# A nanobody against an archaeal VapC toxin

The target is a VapC family toxin from a type II toxin-antitoxin system in a Thermoproteota archaeon, and the binder is a nanobody. The structures and outcomes here are computational predictions, not measurements.

Target sequence: MAGAEVLDTNLLIEGRRGLTTIFNVIEYPPALKGSRILFPRKEDLMRALSISVRLRAVGKPVPAVDMVIAAMRLNRDIGLVTKNRHFLAIKEVEPDLRLELVEEG

Starting nanobody: QVQLQESGGGLVQAGGSLRLSCAASAAIFRTRTMGWYRQAPGKERAAAAAAGPRGGTYAADSVKGRFTISRDNAKNTVYLQMNSLKPEDTAVYYCAALSPYYPEQDYWGQGTQVTVSS

Folding the sequences together gives this model.
């Protein structure tokens, strides 16, 4: 699974299908058809809590859903390509998060 | 008693280099992100660099290209190579070993002073 990527909501909107999370499908329900969907486990939620505590301690809180998505990828060693800059703050405390931040054209 | 052993701080002229080391037990080191945080007088503590157990790294924009973090898993030691030092790098540098699931189980060193003179 090294090098695997989970599709963020903007890629689903563009019509791409593949591996994604339940949160991305909630944001864009048409992706329900044709997607393989990851669901959070208890350890993903616990890791997201740890991320939240550390980010708040340095004054960089991010939305809870972003932290859960990051934790899900970290626990499965799955990379992320996204436009969402909140994941940059998460990488400060979770450097194993394989992140490619892209600009919206 | 002391769970993380920091070393390598000191006084250095601008443009100089220092290498910080942080050793831990295997039990602490193996599964944790190891990080270097710094706190200058009157400022909040901030991450300078971090290295995950899977080999991912982070460096703050202010130190990218100048600081390099590395892990020696055989020695359970993380290093911060600090090159091209500037006076604004002056701070107490703390080693941290971050629990993936329980932040109350994080370990922090006592800190080592780095002072960069102009």
């Amino acid at each position: 699974m090294a090098g695997a990527e989970v599709l963020d909501t903007n890629l689903l909107i563009e019509g791409r299908r593949g591996l994604t999370t339940i949160f991305n499908v909630i944001e864009y329900p048409p992706a329900l058809k044709g997607s393989r969907i990851l669901f959070p486990r208890k350890e993903d939620l616990m890791r997201a809590l740890s991320i939240s505590v550390r980010l708040r301690a340095v004054g960089k809180p991010v939305p809870a859903v972003d932290m859960v998505i990051a934790a899900m990828r970290l626990n499965r060693d799955i990379g992320l390509v996204t436009k969402n800059r909140h994941f940059l703050a998460i990488k400060e405390v979770e450097p194993d998060l394989r992140l490619e931040l892209v600009e919206e054209g | 008693q002391v769970q993380l052993q920091e070393s390598g701080g000191g006084l250095v002229q601008a443009g100089g280099s220092l290498r910080l080391s942080c050793a831990a037990s295997a039990a602490i080191f193996r599964t944790r992100t190891m990080g270097w945080y710094r706190q200058a007088p009157g400022k909040e503590r901030a991450a300078a660099a971090a290295a995950g157990p899977r080999g991912g790294t982070y460096a703050a924009d202010s130190v990218k290209g100048r600081f390099t973090i590395s892990r020696d898993n055989a020695k359970n030691t993380v290093y911060l190579q600090m090159n091209s030092l500037k006076p604004e790098d002056t701070a107490v540098y703390y080693c941290a070993a971050l629990s993936p699931y329980y932040p109350e189980q994080d370990y922090w060193g006592q800190g080592t002073q780095v002072t960069v003179s102009s």

The site has two main parts. The target's helix from E43 to V58, with N75 alongside, faces the nanobody's CDR3. Its stretch from K91 to R98, with D77 nearby, faces CDR2. Numbering is sequential along each chain, without an antibody scheme.

Each trial makes substitutions in the nanobody and is compared with the reference, the best design so far.

## CDR2 and CDR3 across the site

If G56R, T57F and L98Y are engineered into the nanobody, the target is predicted to find it an essentially unchanged partner. In CDR2, R56 forms a salt bridge with the target's D77, but the binder's R54 loses that same bridge, and R56 sits near the like charge of the target's R98. F57 remains peripheral, while Y98 in CDR3 extends its packing to the target's V93. Gains and losses appear to cancel, and the starting design remains the reference.

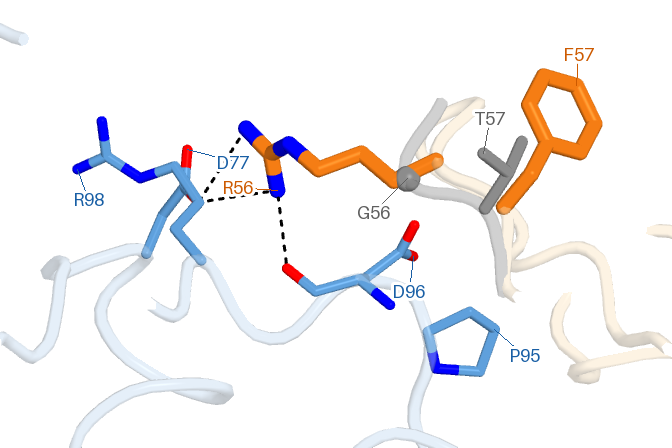
G56R and T57F near the target's D77, P95, D96 and R98, with old side chains gray, new ones orange and target residues blue. Dashes in these pictures mark polar contacts in a single prediction; some don't hold up in repeat predictions, and the text doesn't count them.

Upon S99K and P100G in CDR3, the complex is predicted to form less readily. G100 gains backbone hydrogen bonds to the target's S50 and R54, but K99 loses the one serine made to that arginine, and the binder's Y102 leaves the target's M46. Glycine's flexibility, or a lysine near a positive helix, may outweigh the gains.

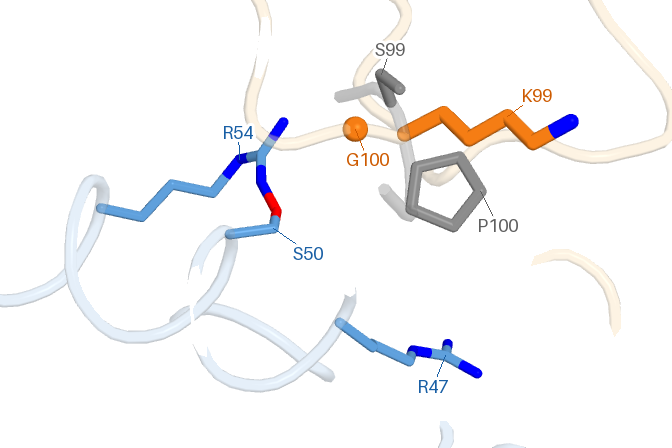
P100G and S99K beside the target's R47, S50 and R54.

The Y58N and S99H changes seem to help predicted binding. Where tyrosine packed on the target's E92, the smaller N58 touches both K91 and E92. H99 keeps the backbone hydrogen bond to the target's R54, although the binder's Y101 loses one to S50. These modest shifts do not reveal which substitution matters, and both enter the reference.

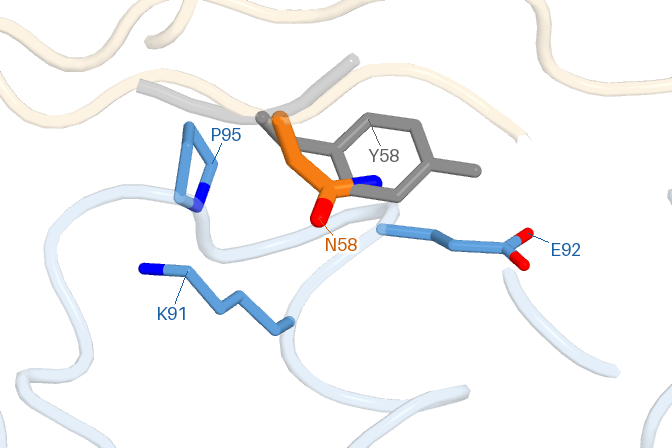
Y58N with the target's K91, E92 and P95.

## The target's helix and the P95 loop

Variant G52M, L98D, P103D behaves as a severely compromised binder in the model, with no reliable docking position. In the reference, G52 lies at the edge of the target's P95 and D96, L98 rests on its R54, and P103 on its S50 and V53. Replacing two nonpolar contacts with charges could be costly, as could crowding the glycine's space.

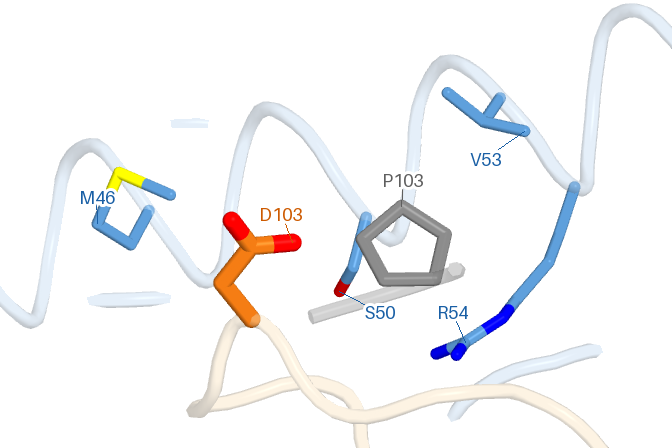
P103D, laid onto the reference pose, near the target's M46, S50, V53 and R54.

If T33Y, L98D and P103S are introduced, the target is expected to find the nanobody a much looser partner. Again, no dependable complex emerges. CDR1's T33 normally sits against the target's P95, where tyrosine may be too large. This trial and the previous one both remove L98 and P103, suggesting that at least one matters.

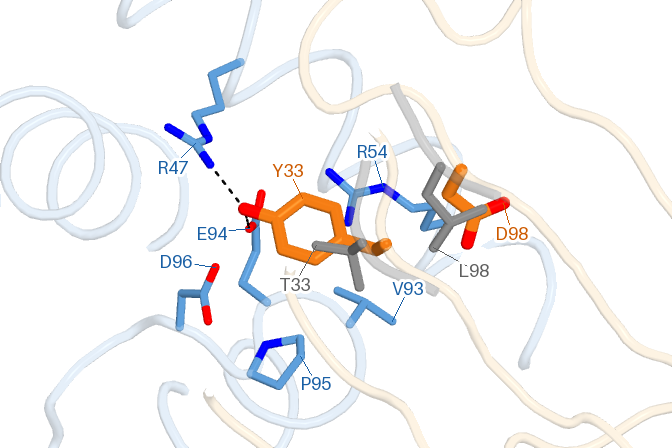
T33Y and L98D with the target's R47, R54, V93, E94, P95 and D96.

Upon G56H and Y101H, the modelled complex forms less readily. H56 adds packing on the target's D96 and R98, while neighboring G55 loses its bond to D96. Y101 had lain across the target's E43, M46 and R47 and hydrogen-bonded to N75. The shorter histidine bonds to the E43 backbone but gives up M46 and N75, a plausible source of the decline.

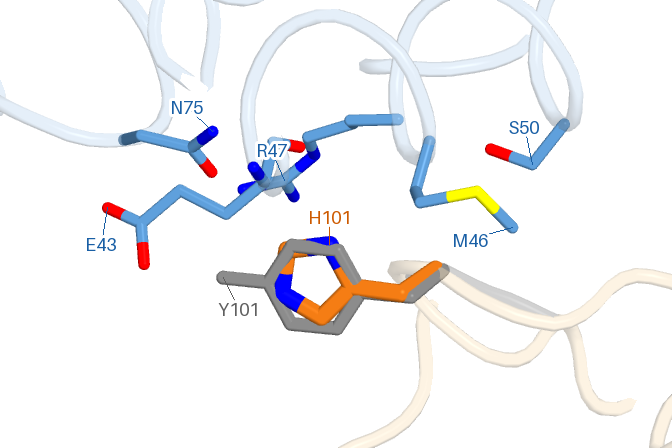
Y101H among the target's E43, M46, R47, S50 and N75.

## Around the target's D77 and D96

The R54K and P100T changes seem to improve predicted binding. In the current reference, the binder's R54 makes a salt bridge with the target's D96 and touches L74 and D77, but lies close to the positive R47. Lysine keeps only the packing and backbone bond at D96, and avoids that close approach. T100 retains proline's backbone bond to the target's S50 and adds packing on R47. Less repulsion or better packing could explain the gain, and both substitutions are carried forward.

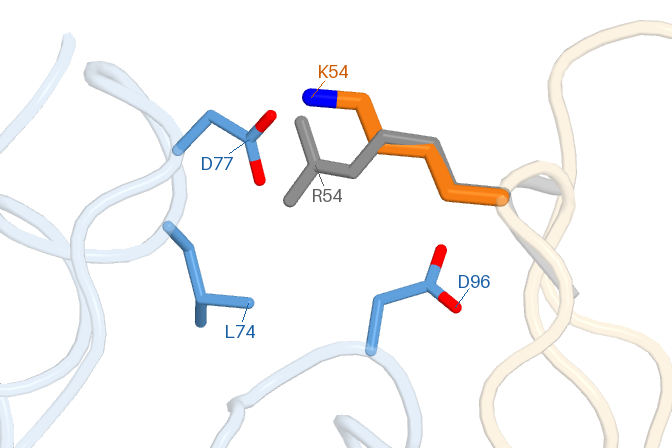
The binder's R54K with the target's L74, D77 and D96.

Variant G56K, P103Y, D106Y is predicted to be a far poorer binder, and the model cannot place it with confidence. The substitutions remove P103's compact contact with the target's S50 and V53, and D106's salt bridge to its R54. They also put a positive charge at position 56, near the target's R98. Their separate costs are unknown.

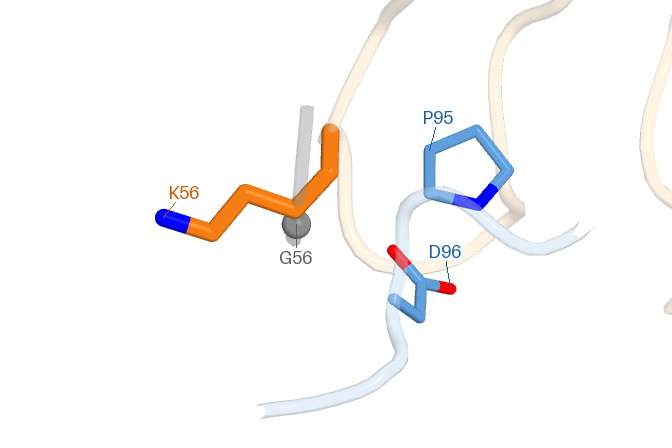
G56K beside the target's P95 and D96.

If G56R, H99N and D106S are built in, the target is predicted to find the nanobody a looser partner. R56 packs on the target's D96 and R98, again bringing positive charges together. N99 bonds through the backbone to the target's S50 instead of R54, and S106 drops the salt bridge to that arginine. The binder's K54 gains a bridge to D77, apparently too little to compensate.

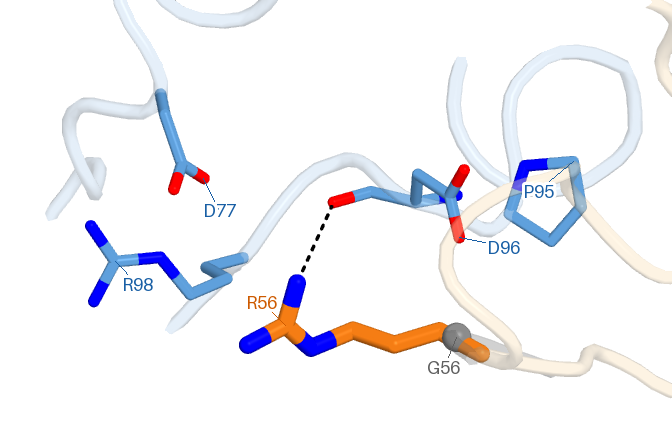
G56R with the target's D77, P95, D96 and R98.

Upon G56Y, Q105E and D106N, the complex is computed to form more readily. Y56 keeps the backbone bond to the target's D96 and packs on D96 and R98 without adding a charge. E105 makes no lasting contact, like the glutamine before it, and N106 gives up the salt bridge, only grazing V53.

Elsewhere, the binder's T33 and the backbone at L98 gain hydrogen bonds to the target's R54, and K54 pairs with D77, though G55 loses its bond to D96. The salt bridge from position 106 thus looks dispensable in this setting. All three substitutions join the reference.

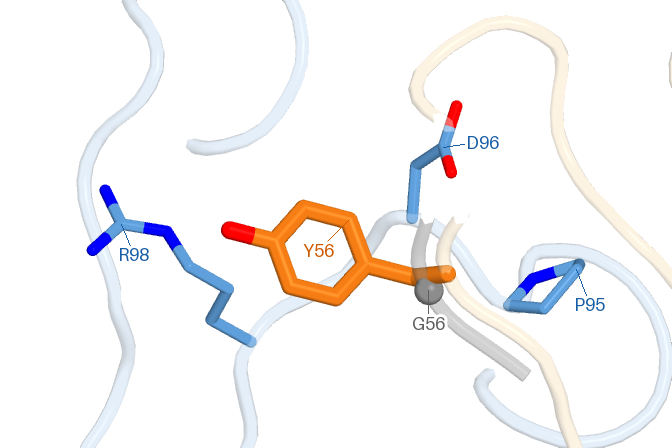
G56Y beside the target's P95, D96 and R98.

## Position 56 and the contacts around the target's R54

The Y56N, L98D and Y101G changes seem to hurt predicted binding badly. N56 adds a hydrogen bond to the target's D96 but leaves R98, and glycine removes nearly all of Y101's contact with the helix. D98 still touches the target's R54 but forms no salt bridge, and the binder's T33, position 98 and H99 all lose their hydrogen bonds to it. An opposite charge nearby does not guarantee a useful pair.

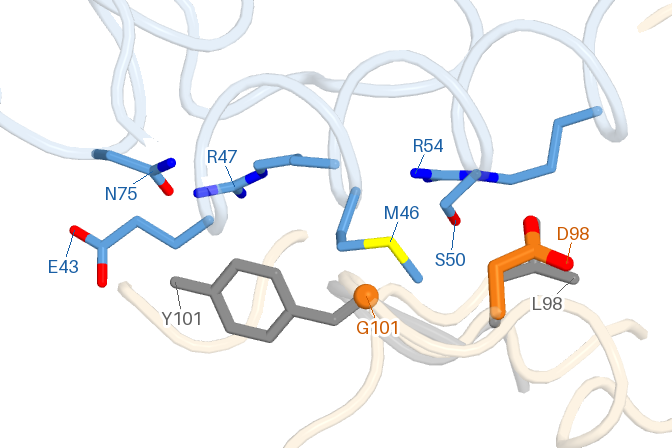
Y101G and L98D with the target's E43, M46, R47, S50, R54 and N75.

Variant A50W, Y56W, H99Y behaves as a much weaker binder in the prediction, with no convincing bound arrangement. Every substitution adds bulk at an existing contact: A50 against the target's P95, Y56 against D96 and R98, and H99 along its helix. Crowding is a reasonable guess, especially where tryptophan replaces alanine.

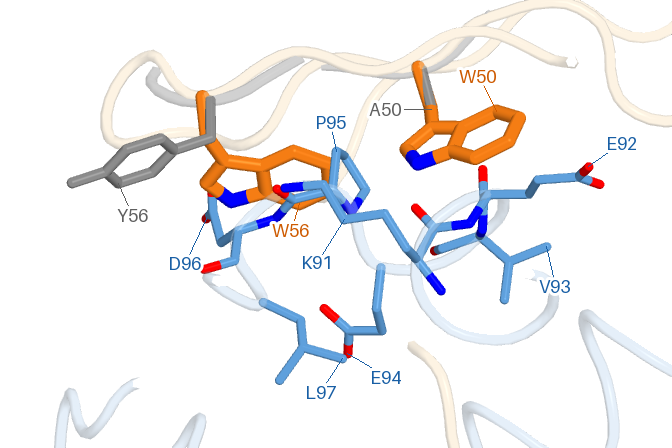
Y56W and A50W, laid onto the reference pose, beside the target's K91 through L97.

If Y56I and N58R are made in CDR2, the target is expected to find the nanobody a far looser partner. No trustworthy pose is found. Isoleucine replaces a flat ring with a branched side chain beside the target's D96 and R98, and arginine puts a positive charge where N58 touched K91. Either could disturb the loop's fit.

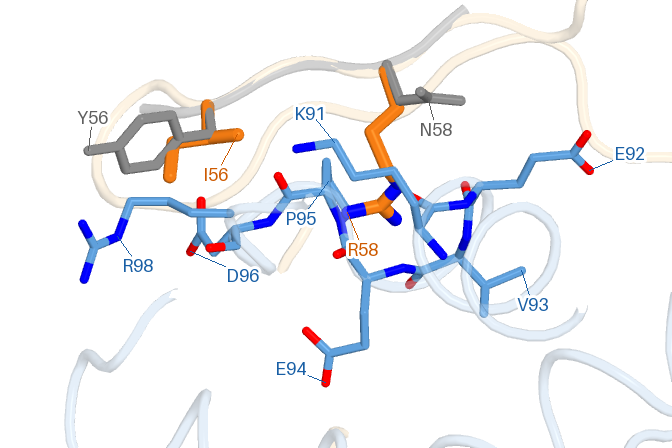
Y56I and N58R, laid onto the reference pose, beside the target's K91 through D96 and R98.

Upon G55D, L98N and Y101F, the predicted complex forms far less readily. The nanobody shifts position, none of the new residues holds a stable contact, and T33 and H99 lose their bonds to the target's R54. D55 would bring a negative charge near the target's D96, and N98 removes a nonpolar surface, but the shift obscures each one's role.

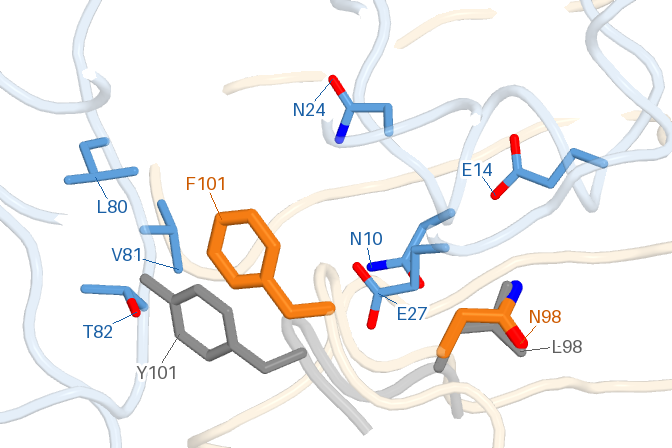
Y101F and L98N, with the old binder laid onto the new pose, near the target's N10, E14, N24, E27, L80, V81 and T82.

The Y56F and L98W changes seem to weaken predicted binding. Without the hydroxyl, F56 stays on the target's D96 but loses R98. W98 reaches the target's V93, yet the hydrogen bonds from positions 33, 98 and 99 to its R54 disappear. The extra packing apparently does not repay those losses.

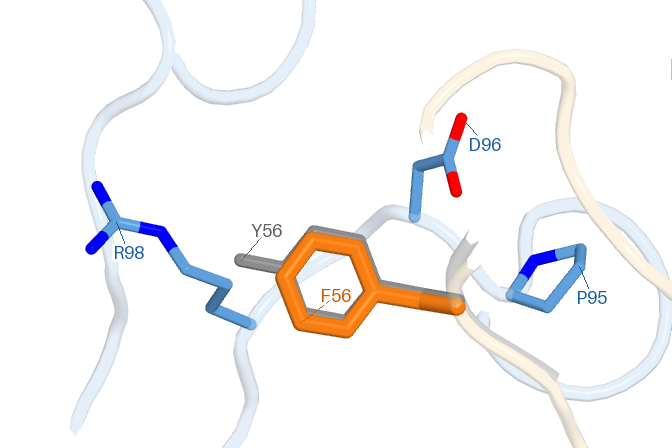
Y56F beside the target's P95, D96 and R98.

Variant Y56G, L98M, N106T is modelled as a heavily compromised binder. Glycine restores neighboring G55's bond to the target's D96 but gives up the ring's packing, and T106 makes no consistent contact. M98 still lies against the target's R54, but the same hydrogen bonds to that arginine vanish. Nonpolar character at position 98 may not be enough to keep them.

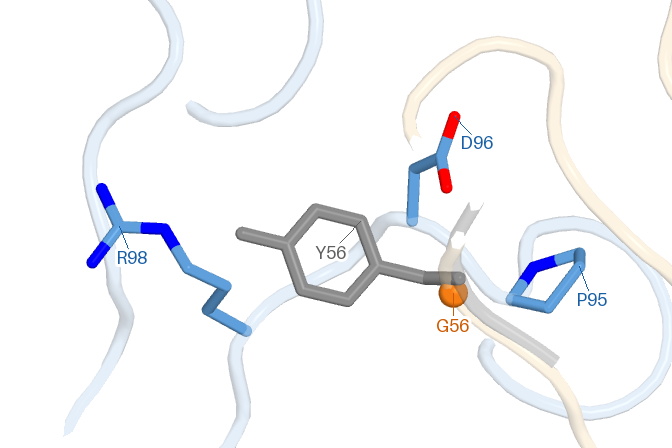
Y56G with the target's P95, D96 and R98.

## The target's R47 and N75

If A50V, T100N and Y101F are engineered in, the target is predicted to find the nanobody a much looser partner. V50 still packs on the target's P95, and N100 adds a hydrogen bond to R47. F101 keeps the ring's packing but cannot hydrogen-bond to N75. The missing hydroxyl or a tight fit for valine may contribute, though the contacts hardly explain so large a drop.

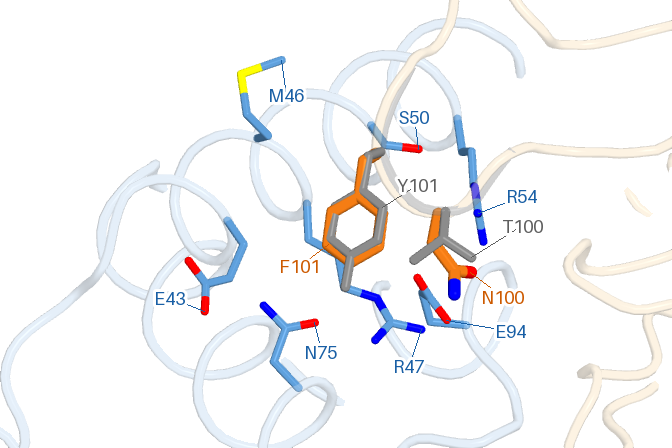
Y101F and T100N with the target's E43, M46, R47, S50, R54, N75 and E94.

## What this target wants from a binder

The best design carries R54K, G56Y, Y58N, S99H, P100T, Q105E and D106N. It is predicted to bind far better than the start, with a confidently modelled interface that includes framework residues Y37 and R45 against the target's V58 and A57.

Final nanobody: QVQLQESGGGLVQAGGSLRLSCAASAAIFRTRTMGWYRQAPGKERAAAAAAGPKGYTNAADSVKGRFTISRDNAKNTVYLQMNSLKPEDTAVYYCAALHTYYPEENYWGQGTQVTVSS

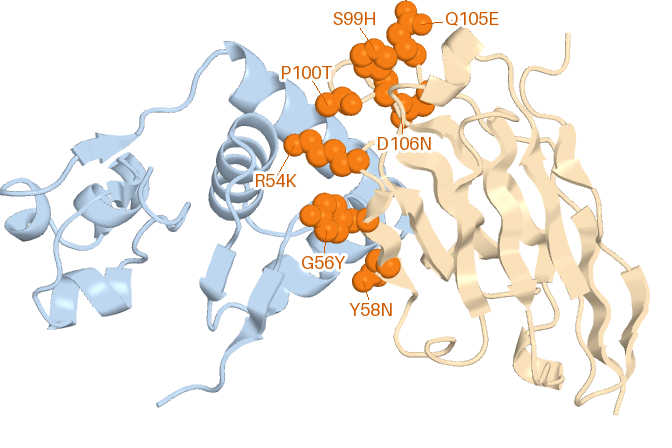
The final complex, with the target pale blue, the nanobody pale orange and side chains that differ from the start as orange spheres.

Because substitutions came in groups, the preferences at individual positions are inferences. Along the target's helix, the predictions favor tyrosine at binder position 101, with its ring across E43, M46 and R47 and its hydroxyl at N75. They favor T100 and the compact P103 against the same helix, and hydrogen bonds from T33, L98 and H99 to the target's R54. No variant replacing L98, Y101 or P103 improves on its reference.

On the CDR2 side, the predictions favor lysine at binder position 54 to pair with the target's D77, tyrosine at 56 to cover D96 and R98, and a modest neutral residue at 58 beside K91. The small T33 and A50 suit the target's P95.

The predictions argue against added bulk at that proline, short polar or acidic side chains at binder position 98, and new positive charges near the target's K91 and R98. They favor a binder that preserves close packing and backbone hydrogen bonds on both parts of the site.